# Designing a minibinder for a Treponema DUF4406 domain-containing protein

Target sequence: MTIYISGKITDDKNYKEKFAKAKAKLLAQNHNVISPVDVGEYSFLTYEQFMHIDFALIDCVDAIFMLKDWQQSKGARRELQYAADFQKEIIYEDEATRESNFPIIYGHPVKKGL

Starting binder sequence: MVEEIEERVNEMEKAEEPEEELFEIKRLVAERMSREEARELFRRLKRRYESMGAIDPFGDPEGIRELMYYQALRMLAAFAEQLSQ

Backbone model:
């Protein structure tokens, strides 16, 4: 699979190492990996311009890999919602952080046949 | 119900934070719409975002807001499509 890594970057001084470790793990499982950290540091871009780039990267993948700190990051939560709306597979580094109805539907993830 | 949701989409177009409006709209769609209504909503939302012109989010503050709205529309349309199936 091709997998996008999503997690907390802002206010995390170790974010490069965190994303690199996740990338190495996924590569070892024979996946292709897109990490937003690998796009580079473009201090002249705004937050929304980065989010636009990230959404375009998510468009290109089969799955999103949510780092265990994703709930602490507005950007990661937005990326998860985007991936869910476009029916990407959702993989959690820590399954305990899974919220059954977030980000698909507040309160109602699946209706058909149930 | 489709018309009611479209009125909320008009407000989302004007919003400073379209994704905040998107969240509430998705809740209403999931709670209240039939499969048939979701299919009609999907068709209308798709026509709406496909009819938008070029967006320039790099040199124009209004372009950034337009991009946010465009993405919110795409997300809502994708969500409605899921419910219509």
């Amino acid at each position: 699979m091709t997998i996008y890594i999503s997690g907390k970057i802002t206010d995390d001084k170790n974010y490069k190492e965190k994303f690199a470790k996740a990338k190495a793990k996924l590569l070892a499982q024979n996946h292709n990996v897109i990490s937003p950290v690998d796009v580079g540091e473009y201090s002249f871009l705004t937050y929304e311009q980065f989010m636009h780039i990230d959404f375009a990267l998510i468009d290109c993948v089969d799955a999103i890999f949510m780092l265990k700190d994703w709930q602490q990051s507005k950007g990661a939560r937005r990326e998860l919602q985007y991936a869910a709306d476009f029916q990407k597979e959702i993989i959690y580094e820590d399954e305990a952080t899974r919220e059954s109805n977030f980000p698909i539907i507040y309160g109602h993830p699946v209706k058909k046949g149930l | 119900m489709v018309e009611e949701i479209e009125e909320r989409v008009n407000e989302m177009e004007k919003a400073e934070e379209p994704e905040e409006e998107l969240f509430e709209i998705k809740r209403l769609v999931a709670e209240r719409m039939s499969r048939e209504e979701a299919r009609e909503l999907f068709r209308r939302l798709k026509r709406r975002y496909e009819s938008m012109g070029a967006i320039d989010p790099f040199g124009d503050p209004e372009g950034i807001r337009e991009l946010m709205y465009y993405q919110a529309l795409r997300m809502l349309a994708a969500f409605a499509e899921q419910l219509s199936q």

Every structure and binding outcome here comes from computation, not from experiment.

## 1. R74V

Q: Does the R74V mutant lose or gain affinity relative to the baseline, which for now is the starting binder?

A: It is predicted to lose a great deal. R74, in the binder's helix 4, hydrogen-bonds to target Y82 and rests against target F86. Valine still meets F86, but it is short and has no polar group to offer Y82. Binder F23 picks up a contact with target Q81, which apparently cannot make up for the missing bond. R74 stays.

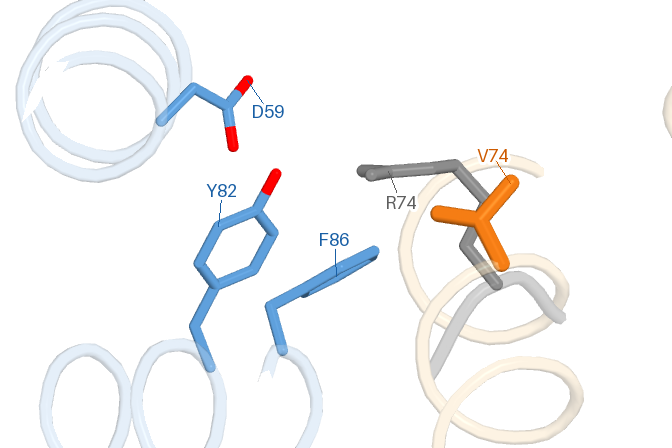
R74V near target D59, Y82 and F86, with the old side chain in gray, the new one in orange and target residues in blue. Dashes in these pictures mark polar contacts in a single prediction; the discussion ignores those that don't recur across predictions.

## 2. E19Y

Q: Does E19Y hurt or help binding to the target?

A: It helps, according to the prediction. E19, in helix 2, lies against target R78 and forms a salt bridge with it. Tyrosine gives up the charge pairing but keeps the contact and also reaches target F55. Elsewhere, binder F58 meets target H52 and binder I64 meets target Q49. A broad ring covering both a phenylalanine and an arginine is probably worth more here than the salt bridge. E19Y joins the baseline.

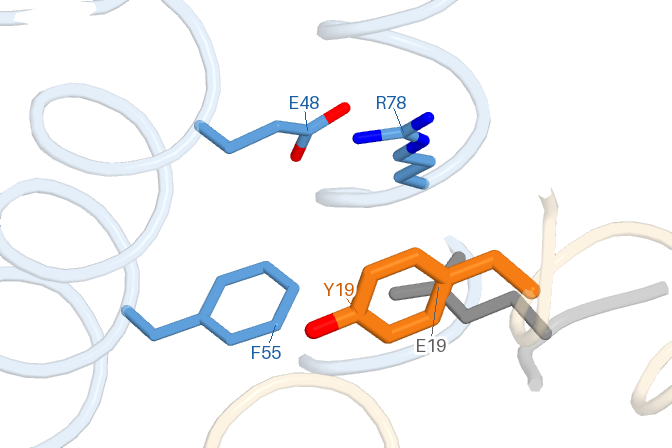
E19Y with target E48, F55 and R78.

## 3. F58G

Q: Does the F58G mutant bind less or more avidly than the baseline?

A: More avidly, in the model. F58 sits in a binder loop and leans on target L45, Q49 and H52, whereas glycine only grazes Q49. The contacts alone do not explain the gain. Perhaps the ring crowds this spot, or glycine lets the loop adopt a more comfortable backbone shape. The swap is kept, so the baseline now carries E19Y/F58G.

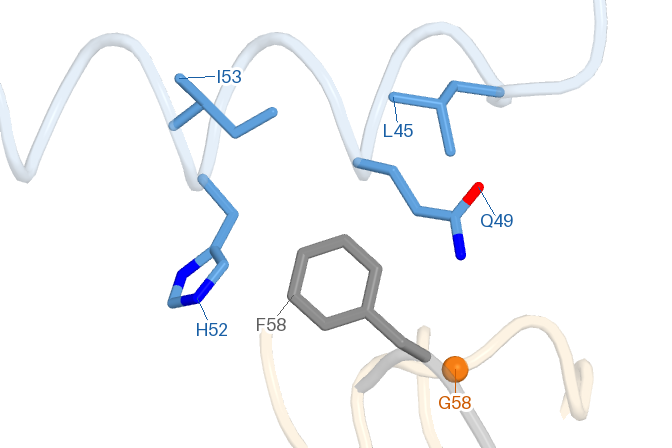
F58G with target L45, Q49, H52 and I53.

## 4. M75Q

Q: Would M75Q make a stronger or weaker binder?

A: A much weaker one is predicted. M75, in helix 4, nestles against target F55, Q81 and Y82. Glutamine keeps Y82 and hydrogen-bonds to target D85, but leaves F55 and Q81. Binder A78 also loses target D85, while binder F79 and Q82 find new contacts in the target loop around G107. The likely cost is putting a polar amide where flexible, oily methionine suits the aromatic surroundings. M75 is retained.

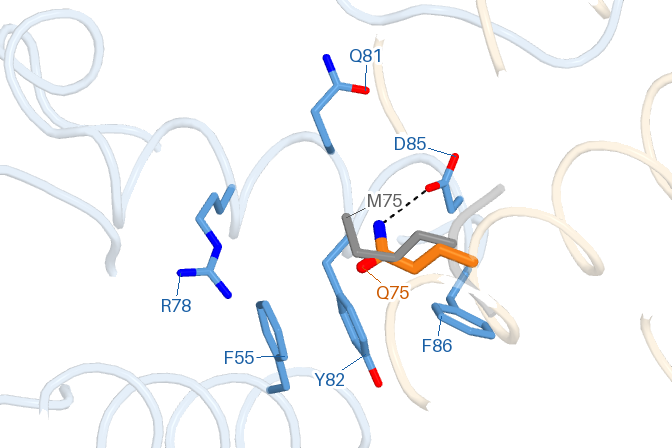
M75Q with target F55, R78, Q81, Y82, D85 and F86.

## 5. Q71H

Q: With Q71H, does affinity fall or rise?

A: Computed affinity falls sharply. Q71, in helix 4, lies against target F55. Histidine meets target H52 instead, and the binder settles in a different position. Binder E17 loses its salt bridge to target K74, and binder Y19 leaves target R78, both moving to target E48. The backbone hydrogen bond from binder P57 to target Q49 also goes. The stiffer ring may not fit where glutamine does. The baseline is unchanged.

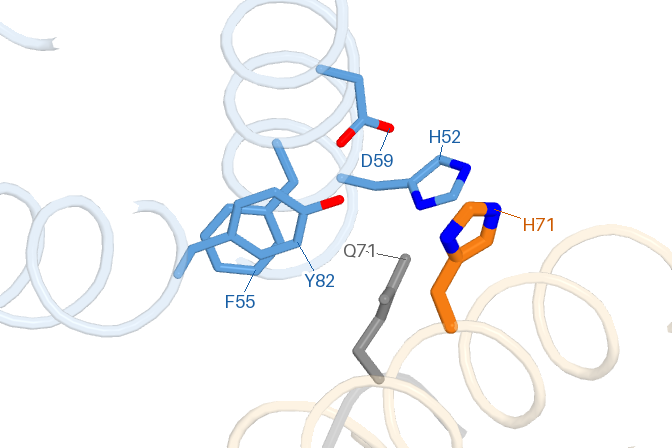
Q71H with target H52, F55, D59 and Y82.

## 6. F79R

Q: Is F79R a hindrance or a help to binding?

A: A large hindrance, as modelled. In the baseline, F79 of helix 4 presses against I104 in a target loop. Arginine gives up that contact and hydrogen-bonds to the backbone of target I105. A charged group is probably a poor substitute for a nonpolar ring beside an isoleucine, even when it finds a bonding partner. F79 stays.

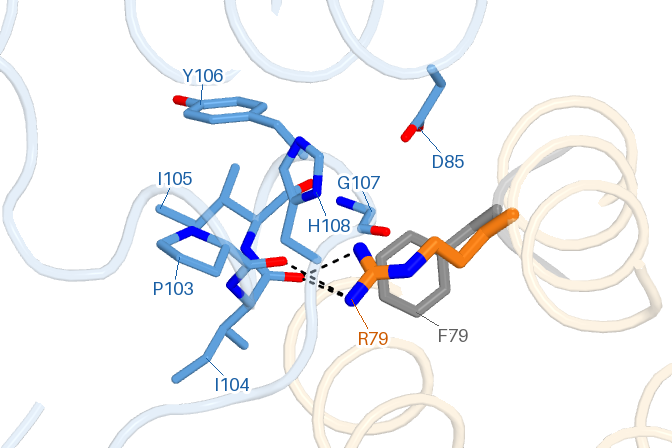
F79R with target D85 and the stretch from P103 to H108.

## 7. M68R

Q: Does M68R hold the target less or more tightly than the baseline?

A: Less tightly, by prediction. M68, in helix 4, rests against target E48, and arginine does the same. Opposite charges might look like a natural match, but no salt bridge appears. The contacts leave the loss unexplained, though partly burying a charge without pairing it could be costly. The swap is dropped.

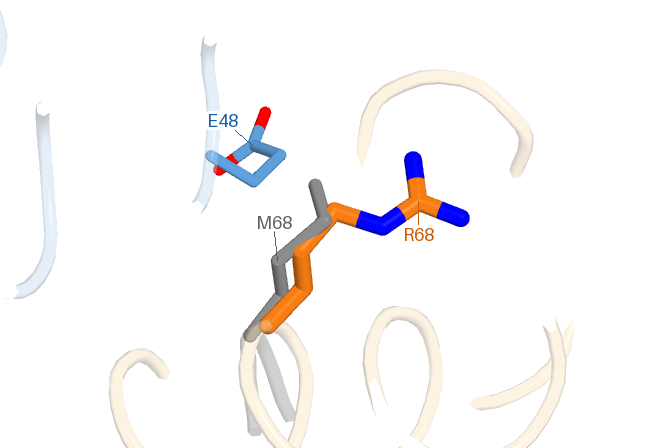
M68R with target E48.

## 8. F79Y

Q: Is the F79Y mutant a stronger or weaker binder?

A: It is computed to be weaker. Tyrosine adds only a hydroxyl to this helix 4 ring, yet the contact moves from target I104 to I105, and the hydroxyl gains no hydrogen bond to the target. The setback is smaller than with arginine. Together, the two mutants suggest that this site prefers a wholly nonpolar side chain that stays on I104. The baseline keeps phenylalanine.

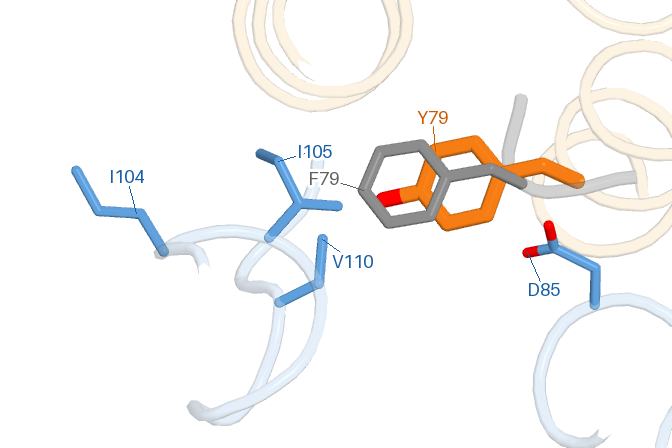
F79Y with target D85, I104, I105 and V110.

## 9. A30L

Q: Does A30L lose or gain affinity against the baseline?

A: Neither, as predicted affinity is about the same. A30, in helix 2, only brushes target I104. The longer leucine makes a fuller contact with target I105. That nonpolar pairing looks reasonable, but it may be too peripheral to matter. With no clear gain, alanine remains.

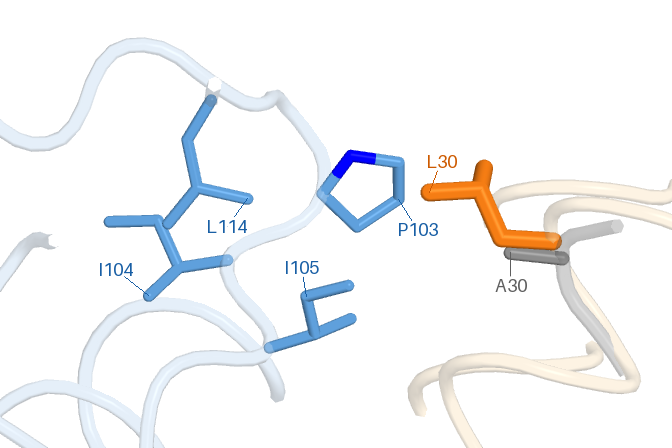
A30L with target P103, I104, I105 and L114.

## 10. R74K

Q: Does R74K hurt or help binding?

A: The prediction is that it hurts. Lysine preserves the positive charge at this helix 4 position, but it loses the hydrogen bond to target Y82 and scarcely reaches target F86. Binder F79 and L83 gain contacts with target P103. Charge alone seems insufficient: arginine's longer reach and flat guanidinium group probably let it bond to one ring while lying against the other. R74 is kept.

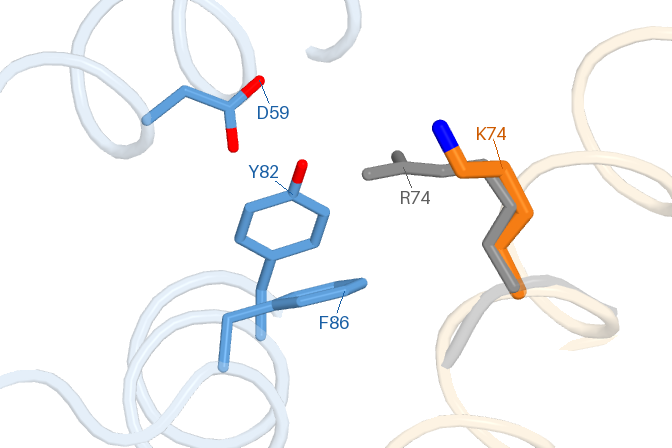
R74K with target D59, Y82 and F86.

## 11. P57F

Q: Would the P57F mutant bind less or more avidly?

A: Less avidly, the model indicates. P57, in a binder loop, touches target H52 and hydrogen-bonds through its backbone to target Q49. Phenylalanine finds no lasting partner, and the binder is repositioned. Binder E17 and Y19 move to target E48, giving up target K74 and R78 respectively, while binder I64 loses E48. Proline's rigidity may hold the loop in shape for its backbone bond. The swap is set aside.

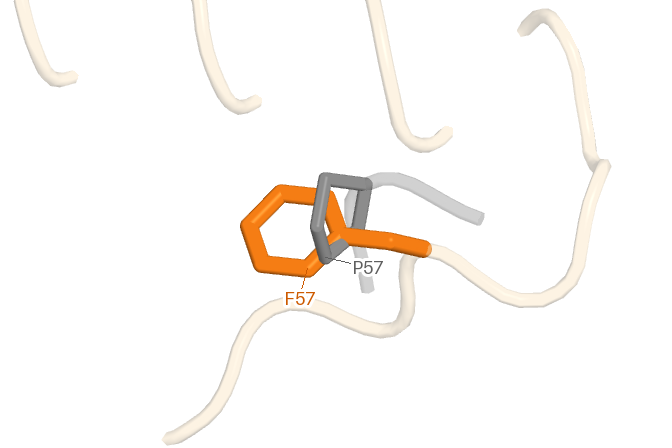
P57F, with the old binder laid onto the new pose and no target residue close enough to draw.

## 12. R74F

Q: If R74F is made, is the result a stronger or weaker binder?

A: A far weaker binder is expected. Phenylalanine keeps helix 4 in touch with target F86 but cannot hydrogen-bond to target Y82. Binder Q71 gains a hydrogen bond to target H52, while binder Y19 loses target F55. An aromatic side chain might seem suited to these aromatic neighbours, but as with valine, nonpolar contact appears unable to replace arginine's polar bond. The baseline stands.

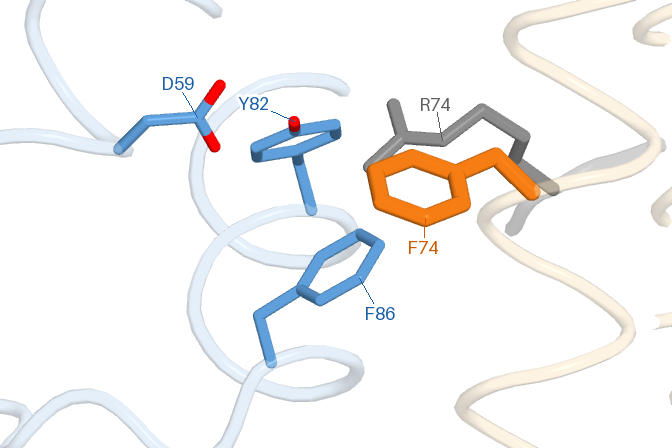
R74F with target D59, Y82 and F86.

## 13. Q82A

Q: Does the Q82A mutant lose or gain affinity?

A: It loses affinity in the prediction. Binder Q82, near the end of helix 4, hydrogen-bonds to the backbone of target A84 and D85 and lies against target Q87. Alanine cannot make those bonds and only skims target Q87, Y106 and G107, although binder M75 gains a contact with D85. Glutamine's amide probably fastens this end of the interface to the end of the target helix. Q82 stays.

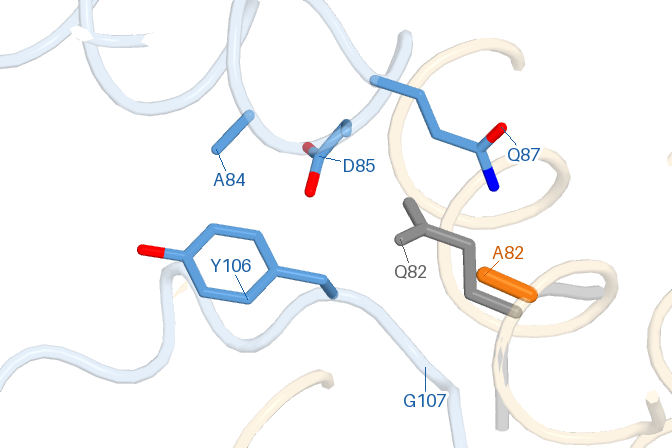
Q82A with target A84, D85, Q87, Y106 and G107.

## 14. R74H

Q: Does R74H harm or improve binding?

A: It harms modelled binding. Histidine sits against target F86 but makes no hydrogen bond to target Y82, possibly because it is too short. Binder Q82 adds a contact with target G107. Valine, lysine, phenylalanine and histidine all lose the Y82 bond, and the polar replacements fare less badly than the nonpolar ones. That suggests a polar site where arginine's geometry matters too. Arginine remains.

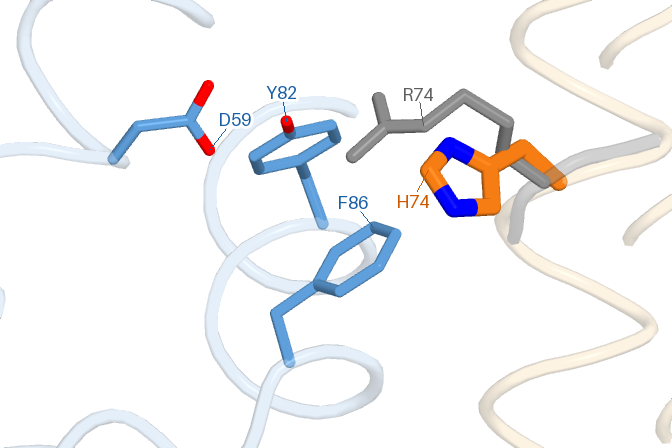
R74H with target D59, Y82 and F86.

## 15. K26E

Q: Is the K26E mutant a less or more avid binder than the baseline?

A: Much less avid, as computed. K26, in helix 2, forms a salt bridge with target D85. Glutamate loses it and makes only glancing contact with target Y106. The binder moves, parting its E17 from target K74, its Y19 from target R78 and its P57 backbone from target Q49. Binder E17 and Y19 again end up at target E48. Replacing attraction to D85 with repulsion plausibly drives the rearrangement. K26 is retained.

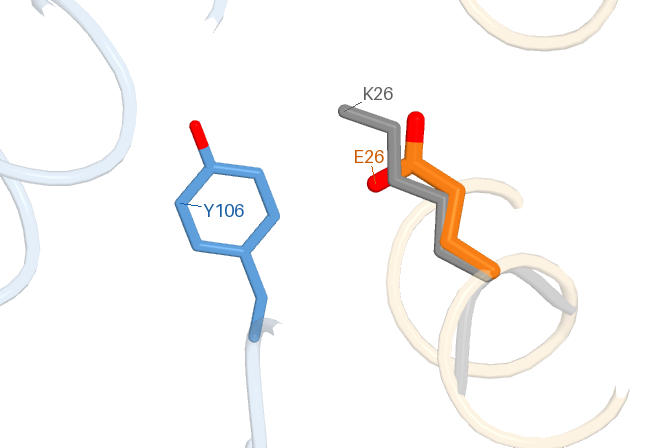
K26E with target Y106, the old binder laid onto the new pose.

## 16. E17R

Q: Does E17R give a stronger or weaker binder?

A: Weaker, by prediction. E17, in a binder loop, forms salt bridges with target K74 and R78. Arginine instead lies against target E48, and the binder sits differently. Binder Y19 trades target R78 for E48 and M51, binder P57 loses its bond to target Q49, and binder I64 leaves E48. The target's positive patch probably repels the new charge. The swap is not kept.

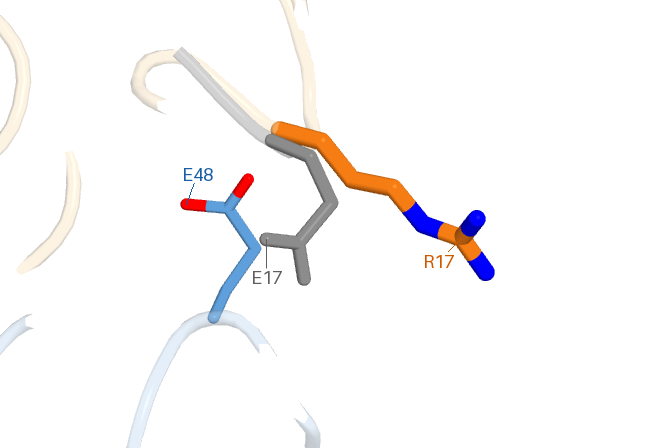
E17R with target E48, the old binder laid onto the new pose.

## The best design

The best design carries E19Y/F58G. It is predicted to bind better than the starting binder, and its interface is modelled with confidence.

Final binder sequence: MVEEIEERVNEMEKAEEPYEELFEIKRLVAERMSREEARELFRRLKRRYESMGAIDPGGDPEGIRELMYYQALRMLAAFAEQLSQ

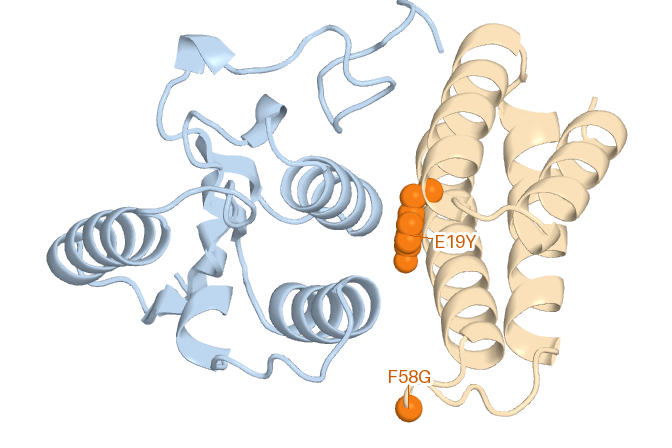
The whole final complex, with the target in pale blue, the binder in pale orange and the side chains that differ from the start as orange spheres.

## What this target wants

The predictions favor a binder whose helix 4 combines nonpolar contact with well-placed hydrogen bonds. On the nonpolar side, binder M75 covers target F55, Q81 and Y82, binder F79 meets target I104, and binder M68 rests on target E48. On the polar side, binder R74 bonds to target Y82, and binder Q82 bonds to the backbone of target A84 and D85. Beside target F55, glutamine is preferred to histidine at binder position 71.

Around that helix, the predictions favor complementary charges: an acid at binder position 17 for target K74 and R78, and a base at position 26 for target D85. Tyrosine suits position 19, where it spans target F55 and R78. The binder loop near target Q49 does best with proline at 57 and glycine at 58.

The changes to avoid are reversing the charge at binder position 17 or 26, adding polarity at 68, 75 or 79, shortening Q82 and replacing R74. Extra bulk at position 30 brings no predicted benefit, and a new hydrogen bond does not appear to pay when it displaces a good nonpolar contact.